Redesigning an antibody Fv against a helical target surface

The antibody covered a largely helical surface, with a hydrophobic patch, an acidic stretch and a polar loop, on a tetrapyrrole biosynthesis glutamyl-tRNA reductase dimerisation domain-containing protein. All structures and outcomes here were computed, not measured in a laboratory.

Target sequence: MTQNSDLLKKNILVELGLQDLAHERQLELLNKMSDLIQKRVLLRVIKSLSVAEKEEFDKLLGKENPQEIYRYLIAKVPNIEEITDEEVINFKEEIIEHVKSLNF

Starting Fv: VH: EVQLVESGAEVKKPGSSVKVSCKASGDTSRRYIISWVRQAPGQGLEWMGGIISIFGVINYAQKFQGRVTITADESTSTAYMELSSLRSEDTAVYYCARYKLFLFGPGGYYVDTAVWGQGTTVTVSS VL: QSALTQPASVSGSLGQSVTISCTGSSSDFGAGTYISWYQQHPGKAPNLMIYDTYRRSGVSNRFSGSKSGNTASLTISGLQAEDEADYYCSSLSLFSPEVFGGGTKLTVL

Computed backbone of the complex, before any changes:
């Protein structure tokens, strides 16, 4: 019914039946989801980098300069935007499906 | 590059509602934050609420909870802010702002893509 | 909603440097937050100059931001007439309300 591309705009808390949790709990969950998505993106990015590029990237991560990280990844991983979109979609699908399997 | 165009100025009576639109052009990113910020004459910036696209979450400032409704239509790349039960102190310029989300690194990153609409003047007079 | 504290006004002569402070709570400056600086000329929308401590592309290197503890600072060196504007700091995080400072009017003498 809904296309995979539409999952980016659905309220994940409503889809999981968690919209009535206290606001502080909702924020905690959203932060954890964001962290998990970022780890999945990082794994795919690292797999696409050469050994030399992995060393450069590791140094950039240590500096925590978002502009330098962004410029590096745009240049070295031209599909970074697609990878990120895919991981957001995949994560939302997996967690919604997991919750459905627990309730039925 | 993204450009944001807001709907035109409005003059409203107390007790009525206003709905401001914010249309984005030139941006293909589906990962963004939309913020609605108002500025009363001679006053500072006041956050009203916003959308976090990746999770479809909409947050409202406590001051406006119950009076503000924020929505978005991705098919037209347009966000909306509706403020009801208008009072004279709601007279302000209403801005939309859009931030691109990079989602890499601790807590996520915003890249320097923040763009603001031109502002919509809403005047509430009796 | 809490507000960040800024001086109401600062002034400086052409060619001088000025610093505008922005102070908030520990949560306004906590992990995962970005302290941003906006410049606003009369009748115009705010323009992002600095996010966290990094200058936006195309912004003059005369503008710099720093952060220590619960205080952020915007420093403008080599003041020019067009720097006369209102300056706002804000605290932004991914899932929390954006918090603005009260604004600082910069006058160039």
């Amino acid at each position: 019914m809904t296309q995979n591309s539409d999952l980016l705009k659905k309220n994940i808390l409503v889809e999981l039946g968690l919209q009535d949790l206290a606001h502080e709990r909702q924020l905690e969950l959203l932060n954890k989801m964001s962290d998990l998505i970022q780890k999945r993106v990082l794994l795919r990015v690292i797999k696409s980098l050469s050994v030399a590029e992995k060393e450069e990237f590791d140094k950039l991560l240590g500096k925590e300069n978002p502009q330098e990280i962004y410029r590096y990844l745009i240049a070295k991983v031209p599909n970074i935007e697609e990878i990120t979109d895919e991981e957001v979609i995949n994560f939302k699908e997996e967690i919604i499906e997991h919750v459905k399997s627990l309730n039925f | 590059e993204v450009q944001l165009v807001e709907s035109g100025a409005e003059v409203k009576k107390p007790g009525s509602s206003v709905k401001v639109s914010c249309k984005a052009s030139g941006d293909t990113s589906r990962r963004y934050i939309i913020s609605w910020v108002r500025q009363a004459p001679g006053q500072g910036l006041e956050w009203m609420g916003g959308i976090i696209s990746i999770f479809g979450v909409i947050n409202y400032a406590q001051k406006f909870q119950g009076r503000v409704t924020i929505t978005a239509d991705e098919s037209t790349s347009t966000a909306y802010m509706e403020l009801s039960s208008l009072r004279s102190e709601d007279t302000a310029v209403y801005y939309c702002a859009r931030y691109k989300l990079f989602l890499f690194g601790p807590g996520g990153y915003y890249v320097d893509t923040a763009v603001w609409g031109q502002g919509t003047t809403v005047t509430v007079s009796s | 909603q809490s507000a960040l504290t800024q001086p109401a006004s600062v002034s400086g002569s052409l060619g001088q440097s000025v610093t505008i402070s922005c102070t908030g709570s520990s949560s306004d400056f906590g992990a995962g937050t970005y302290i941003s600086w906006y410049q606003q000329h009369p009748g115009k929308a705010p323009n992002l100059m600095i996010y966290d401590t990094y200058r936006r592309s195309g912004v003059s290197n005369r503008f710099s931001g720093s952060k220590s503890g619960n205080t952020a600072s915007l420093t403008i060196s080599g003041l020019q007439a067009e720097d006369e504007a209102d300056y706002y700091c804000s605290s932004l995080s991914l899932f929390s309300p954006e918090v603005f400072g009260g604004g600082t009017k910069l006058t160039v003498l």

Binder residues carry H: (heavy chain) or L: (light chain), target residues have no prefix, and numbering is sequential along each chain. Initially, H:F55 in CDR-H2 lay against I12, L30, M33, S34 and I37, with a backbone hydrogen bond to I12. H:R31 in CDR-H1 formed salt bridges with E81 and D85, and CDR-H3 contributed several nonpolar side chains. Each variant was built on and compared with the best design so far, the current lead.

1. The variant with H:S53->R, H:V57->I and H:P106->N seemed, in the prediction, to bind far less strongly than the starting design. It could not be placed reliably, so its contacts were unknown. H:S53 had grazed L8 and K9, where a long, positive arginine may have fitted poorly, but its effect was not isolated.

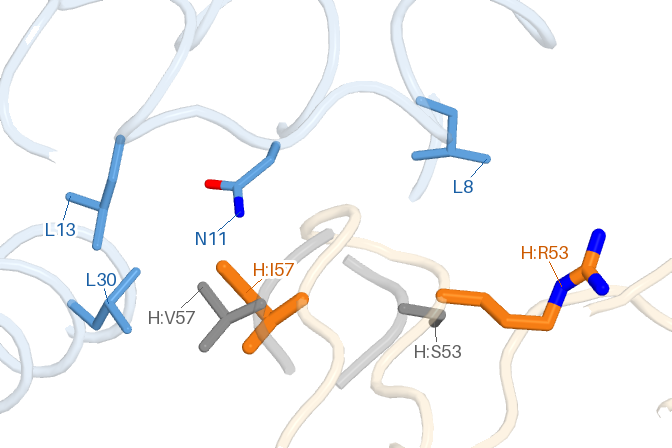
H:V57->I and H:S53->R near L8, N11, L13 and L30, with old side chains gray, new ones orange and target residues blue. Dashes in these pictures mark polar contacts in a single prediction; only those that persist from model to model count as bonds in the text.

2. Assessed with H:V111->M, L:Y51->D and L:Y54->N, the binder was predicted to underperform the current lead. Framework residue L:Y51 had hydrogen-bonded to Q67, while L:Y54 in CDR-L2 had bonded to the E64 backbone and covered N65 and P66. The shorter replacements lost these contacts, probably outweighing gains elsewhere. Position H:111 made no lasting contact either way.

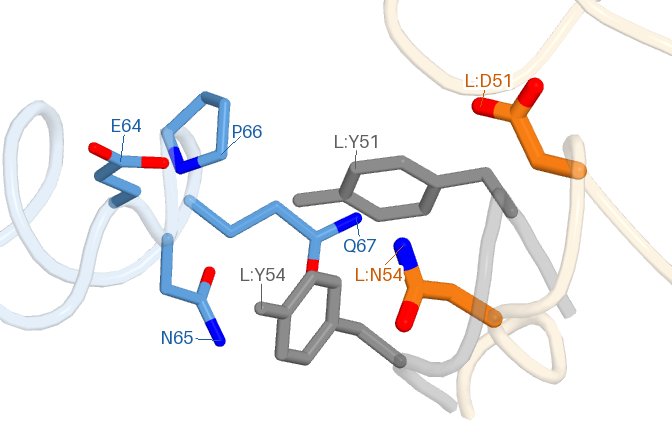
L:Y54->N and L:Y51->D beside target residues E64 to Q67.

3. Model output for H:F55->R, H:G105->L and H:P106->Y indicated greatly impaired binding. No dependable arrangement of the complex emerged. The two CDR-H3 positions had made little contact, so the likeliest cause was exchanging the ring on the hydrophobic patch for a charge, which is costly to bury.

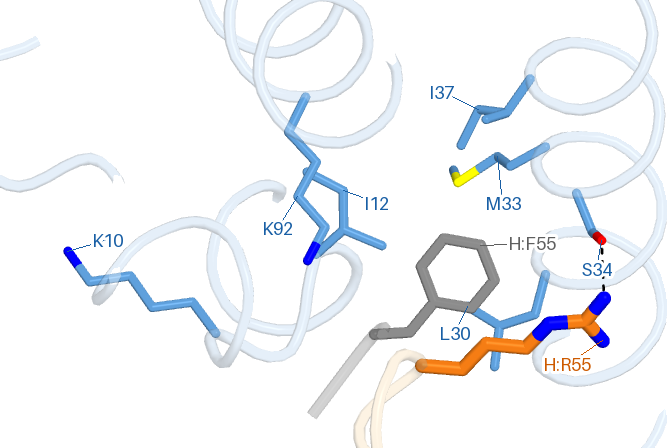
H:F55->R with target residues I12, L30, M33, S34 and I37.

4. With H:L103->F, L:A31->S and L:G32->N, the binder was expected to bind more tightly. In CDR-H3, leucine had rested on T84, whereas phenylalanine also reached S34, I37, Q38 and V88. The CDR-L1 replacements added only a glancing contact with N31, suggesting that the broader ring mattered most. All three were carried forward.

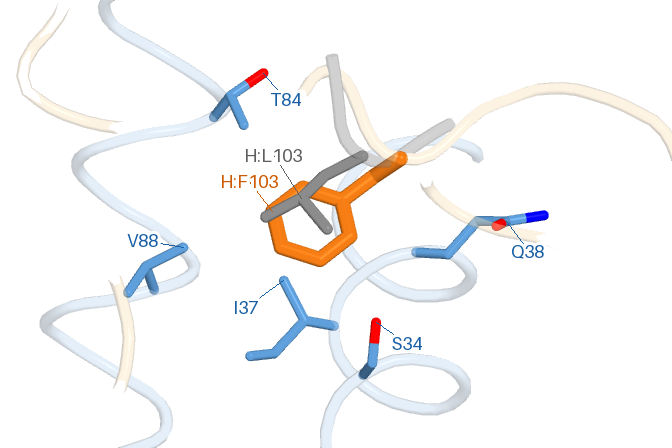
H:L103->F among target residues S34, I37, Q38, T84 and V88.

5. When H:P106->S, H:G108->T and H:Y109->F were tried, modelled binding dropped. In the current lead's CDR-H3, H:P106 lay against E64 and P66; serine merely brushed Q38. H:T108 picked up P66, but H:F103 lost S34 and I37, and H:F109 made no steady contact. Removing the rigid proline may have loosened the loop.

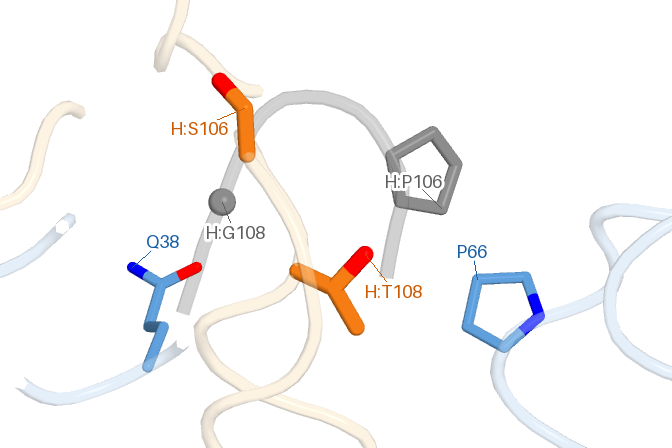
H:P106->S and H:G108->T near target Q38 and P66, with the old binder overlaid on the new pose.

6. The variant with H:F55->E, H:G105->I and L:F95->T appeared, by computation, to bind far less strongly. Its position on the target was unresolved. H:F55 and, in CDR-L3, L:F95 had both covered L30, so their polar replacements plausibly left the hydrophobic patch without a partner. H:G105 had only skimmed P66 and I69.

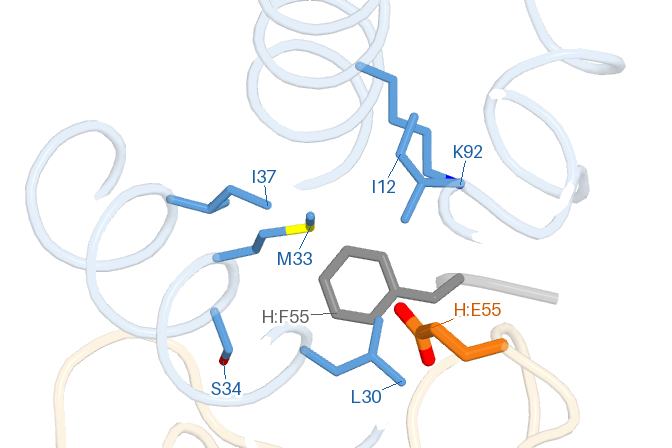
H:F55->E with target residues I12, L30, M33 and I37.

7. Assessed with H:I54->Q, H:D112->Y and L:N32->S, the binder fell far below the current lead in the prediction. H:Q54 kept the V88 contact and the backbone hydrogen bond to K92, while L:S32 lost a faint touch on N31. H:Y112 gained a hydrogen bond to Y70, but the salt bridge from H:K100 to E81 disappeared, along with some CDR-H3 packing. These shifts did not clearly explain so large a loss.

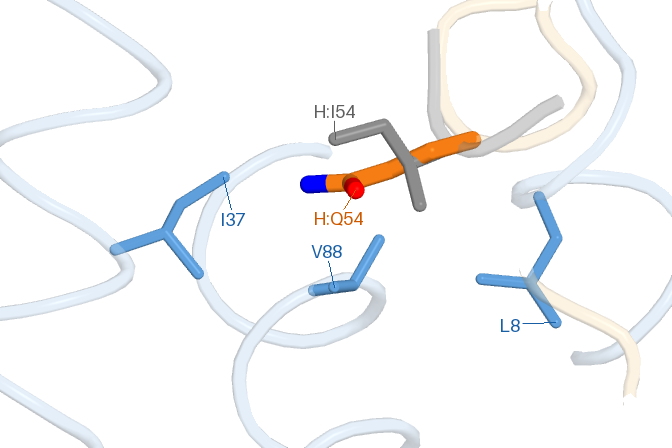
H:I54->Q near target residues L8, I37 and V88.

8. For H:R31->K, H:F55->E and L:Y54->W, the model indicated severely impaired binding. It gave no trustworthy pose. Lysine preserved the charge that had faced E81 and D85, and tryptophan remained aromatic, so suspicion again fell mainly on placing a charge at H:55.

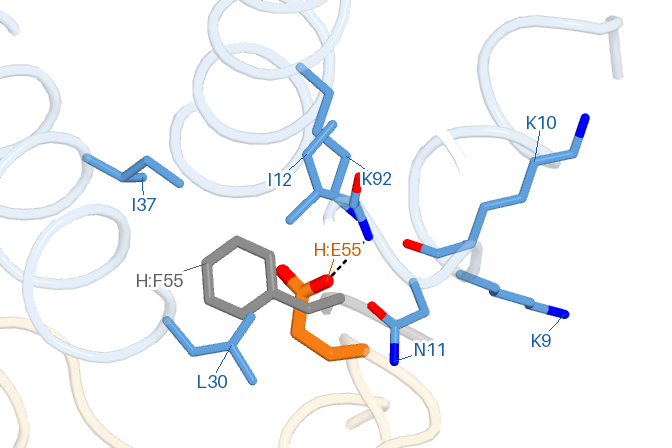
H:F55->E with target residues K9 to I12, L30, I37 and K92.

9. With H:R31->H, H:F102->W and H:F103->Q, the binder was expected to bind less tightly. Histidine hydrogen-bonded to E81 and D85 but lacked arginine's salt bridges. H:W102 left Y70 and took over much of the surface formerly under H:F103, while H:Q103 hardly reached the target. Tryptophan's new packing apparently did not make up for these losses.

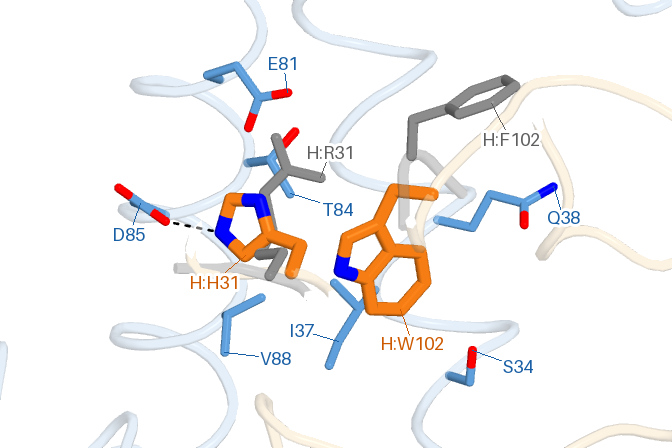
H:R31->H and H:F102->W with target residues S34, I37, Q38, E81, T84 and D85.

10. When H:F103->L, H:Y109->H and H:T113->E were tried, predicted binding fell. Leucine retained only T84 from the ring's broad footprint, H:H109 grazed Q38, and H:E113 found no steady partner. H:P106 and L:Y54 also let go of P66. Reduced packing was a plausible cause, though no single replacement could be blamed.

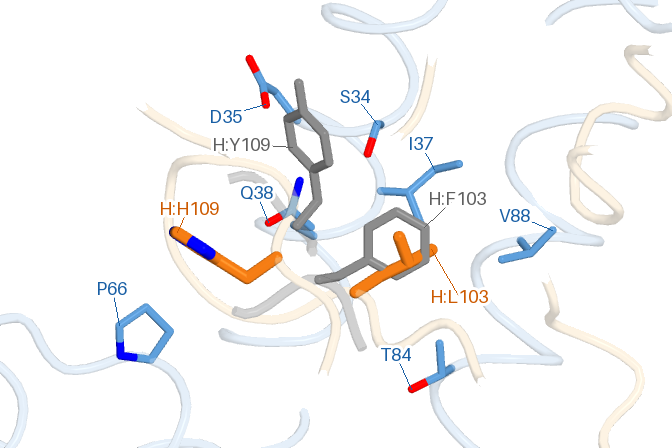
H:F103->L and H:Y109->H near target residues S34, I37, Q38, P66 and T84.

11. The variant with H:G56->I, L:Y54->N and L:L94->W seemed to bind less strongly in the model. H:I56 gained packing from L8 through N11 and a backbone hydrogen bond to N11, and L:W94 settled on S34. However, L:N54 gave up the tyrosine's hold on E64 to P66. As in variant 2, losing that hold may have cost more than the new contacts supplied.

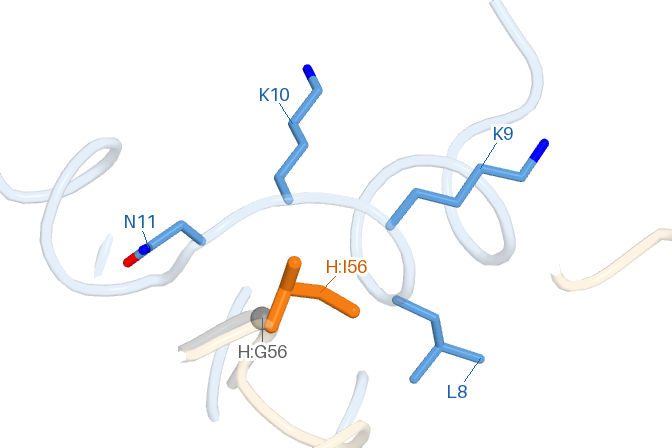
H:G56->I beside target residues L8 to N11.

12. Assessed with H:G108->T, H:Y109->F and H:V111->I, the binder was predicted to outperform the current lead, and it took over that role. Threonine lay against S34, whereas glycine had only brushed Q38. H:F109 and H:I111 made little or no contact, and V41 passed from H:F104 to H:F103. Variant 5 had shared the first two replacements, so keeping H:P106, adding H:I111, or both apparently made the difference.

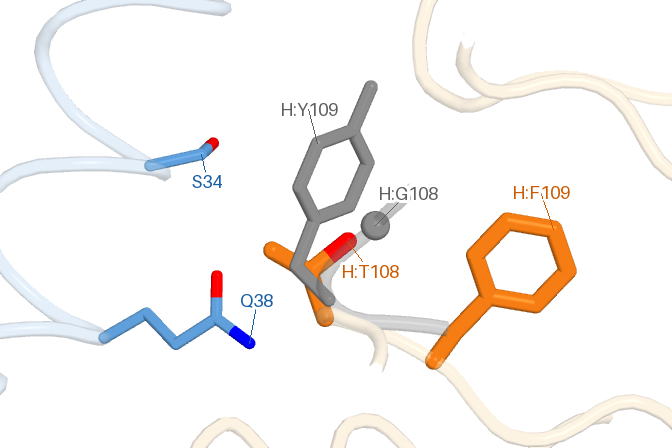
H:Y109->F and H:G108->T near target S34 and Q38, with the old binder overlaid on the new pose.

13. Model output for H:R31->N, H:S53->T and L:S57->P pointed to much weaker binding. Neutral asparagine offered a hydrogen bond to D85 in place of salt bridges to E81 and D85 and packing on T84. H:T53 stayed peripheral near L8, and L:P57 gained contact with Q67, leaving the lost charge pairing as the most likely explanation.

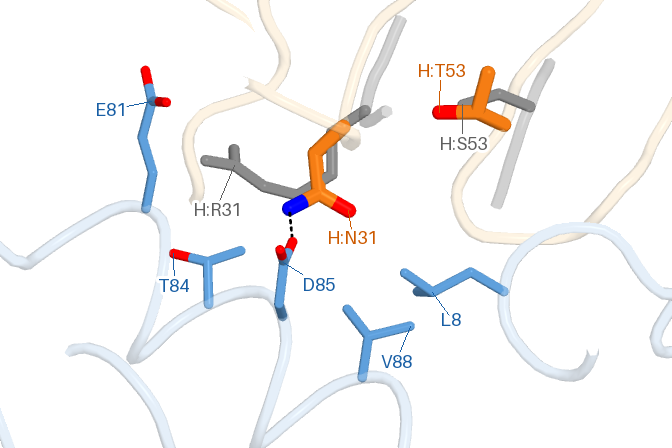
H:R31->N and H:S53->T with target residues L8, E81, T84 and D85.

14. With H:S53->T, H:F104->T and H:G105->V, looser binding was expected. H:F104 had nestled against Y70, L73, I74 and I80, but the smaller threonine made only glancing contacts, as did H:T53. New packing by H:V105 on I69 and H:Y110 on P66 and Q67 seemingly could not compensate for the missing ring.

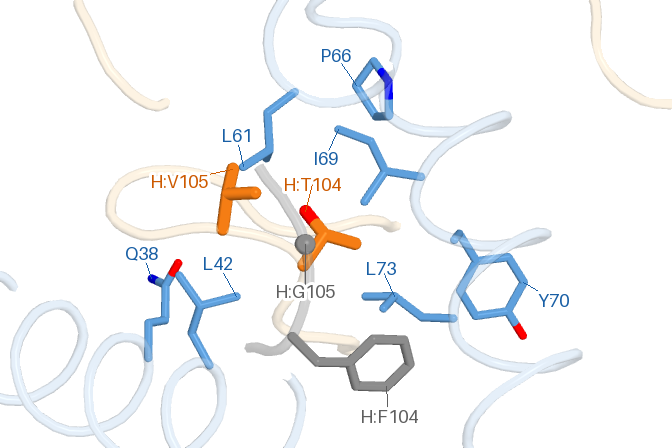
H:F104->T and H:G105->V among target residues L42, P66, I69, Y70 and L73.

15. When H:I52->D, H:F103->L and L:R56->Q were tried, computed binding rose, and this variant became the current lead. H:D52 scarcely reached L8, L:Q56 made no steady contact, and leucine kept only Q38 and T84. Elsewhere, H:R30 gained packing on D85, H:V57 on L13 and H:Y110 on P66. Contacts at the replaced positions did not explain the gain; the interface may have resettled.

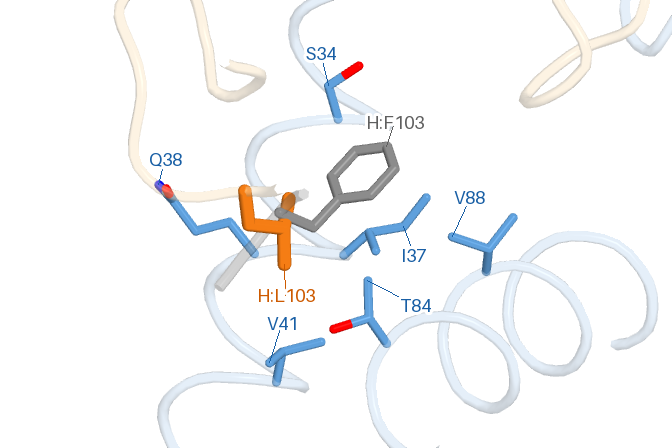
H:F103->L among target residues S34, I37, Q38, V41, T84 and V88.

16. Assessed with H:F102->E, H:Y110->T and L:N32->V, the binder was predicted to trail the current lead. Glutamate stayed on Y70 and hydrogen-bonded to it, but brought a negative charge close to E81. Threonine lost the tyrosine's packing on P66 and Q67 and its hydrogen bond to Q67, while valine lost a light touch on N31. Repulsion and lost loop contacts probably both contributed.

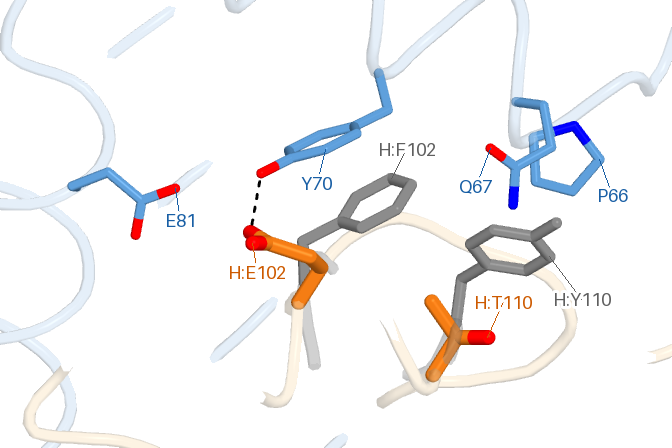
H:F102->E and H:Y110->T near target residues P66, Q67, Y70 and E81.

The best design was variant 15, predicted to bind far better than the start. It carried H:I52->D, H:G108->T, H:Y109->F, H:V111->I, L:A31->S, L:G32->N and L:R56->Q, with H:103 back at its original leucine.

Final Fv: VH: EVQLVESGAEVKKPGSSVKVSCKASGDTSRRYIISWVRQAPGQGLEWMGGIDSIFGVINYAQKFQGRVTITADESTSTAYMELSSLRSEDTAVYYCARYKLFLFGPGTFYIDTAVWGQGTTVTVSS VL: QSALTQPASVSGSLGQSVTISCTGSSSDFGSNTYISWYQQHPGKAPNLMIYDTYRQSGVSNRFSGSKSGNTASLTISGLQAEDEADYYCSSLSLFSPEVFGGGTKLTVL

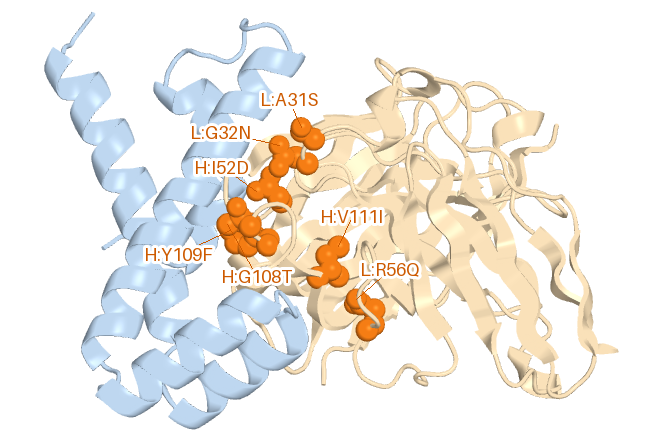
The final complex, with the target pale blue, the binder pale orange and side chains that differ from the start as orange spheres.

Overall, the predictions favored an aromatic H:F55 on the hydrophobic patch around I12, L30 and I37, and a positive H:R31 facing E81 and D85. They also favored phenylalanines at H:102 and H:104 near I69 and Y70, and tyrosines at L:54 and H:110 around P66 and Q67. H:103 accepted leucine or phenylalanine depending on the accompanying replacements, and every lead retained H:S53 and H:P106. Because replacements came in groups, these preferences remained inferences. The changes they argued against were a charge at H:55, a neutral residue at H:31, an acid beside E81, and short side chains in place of the rings covering E64 to Y70.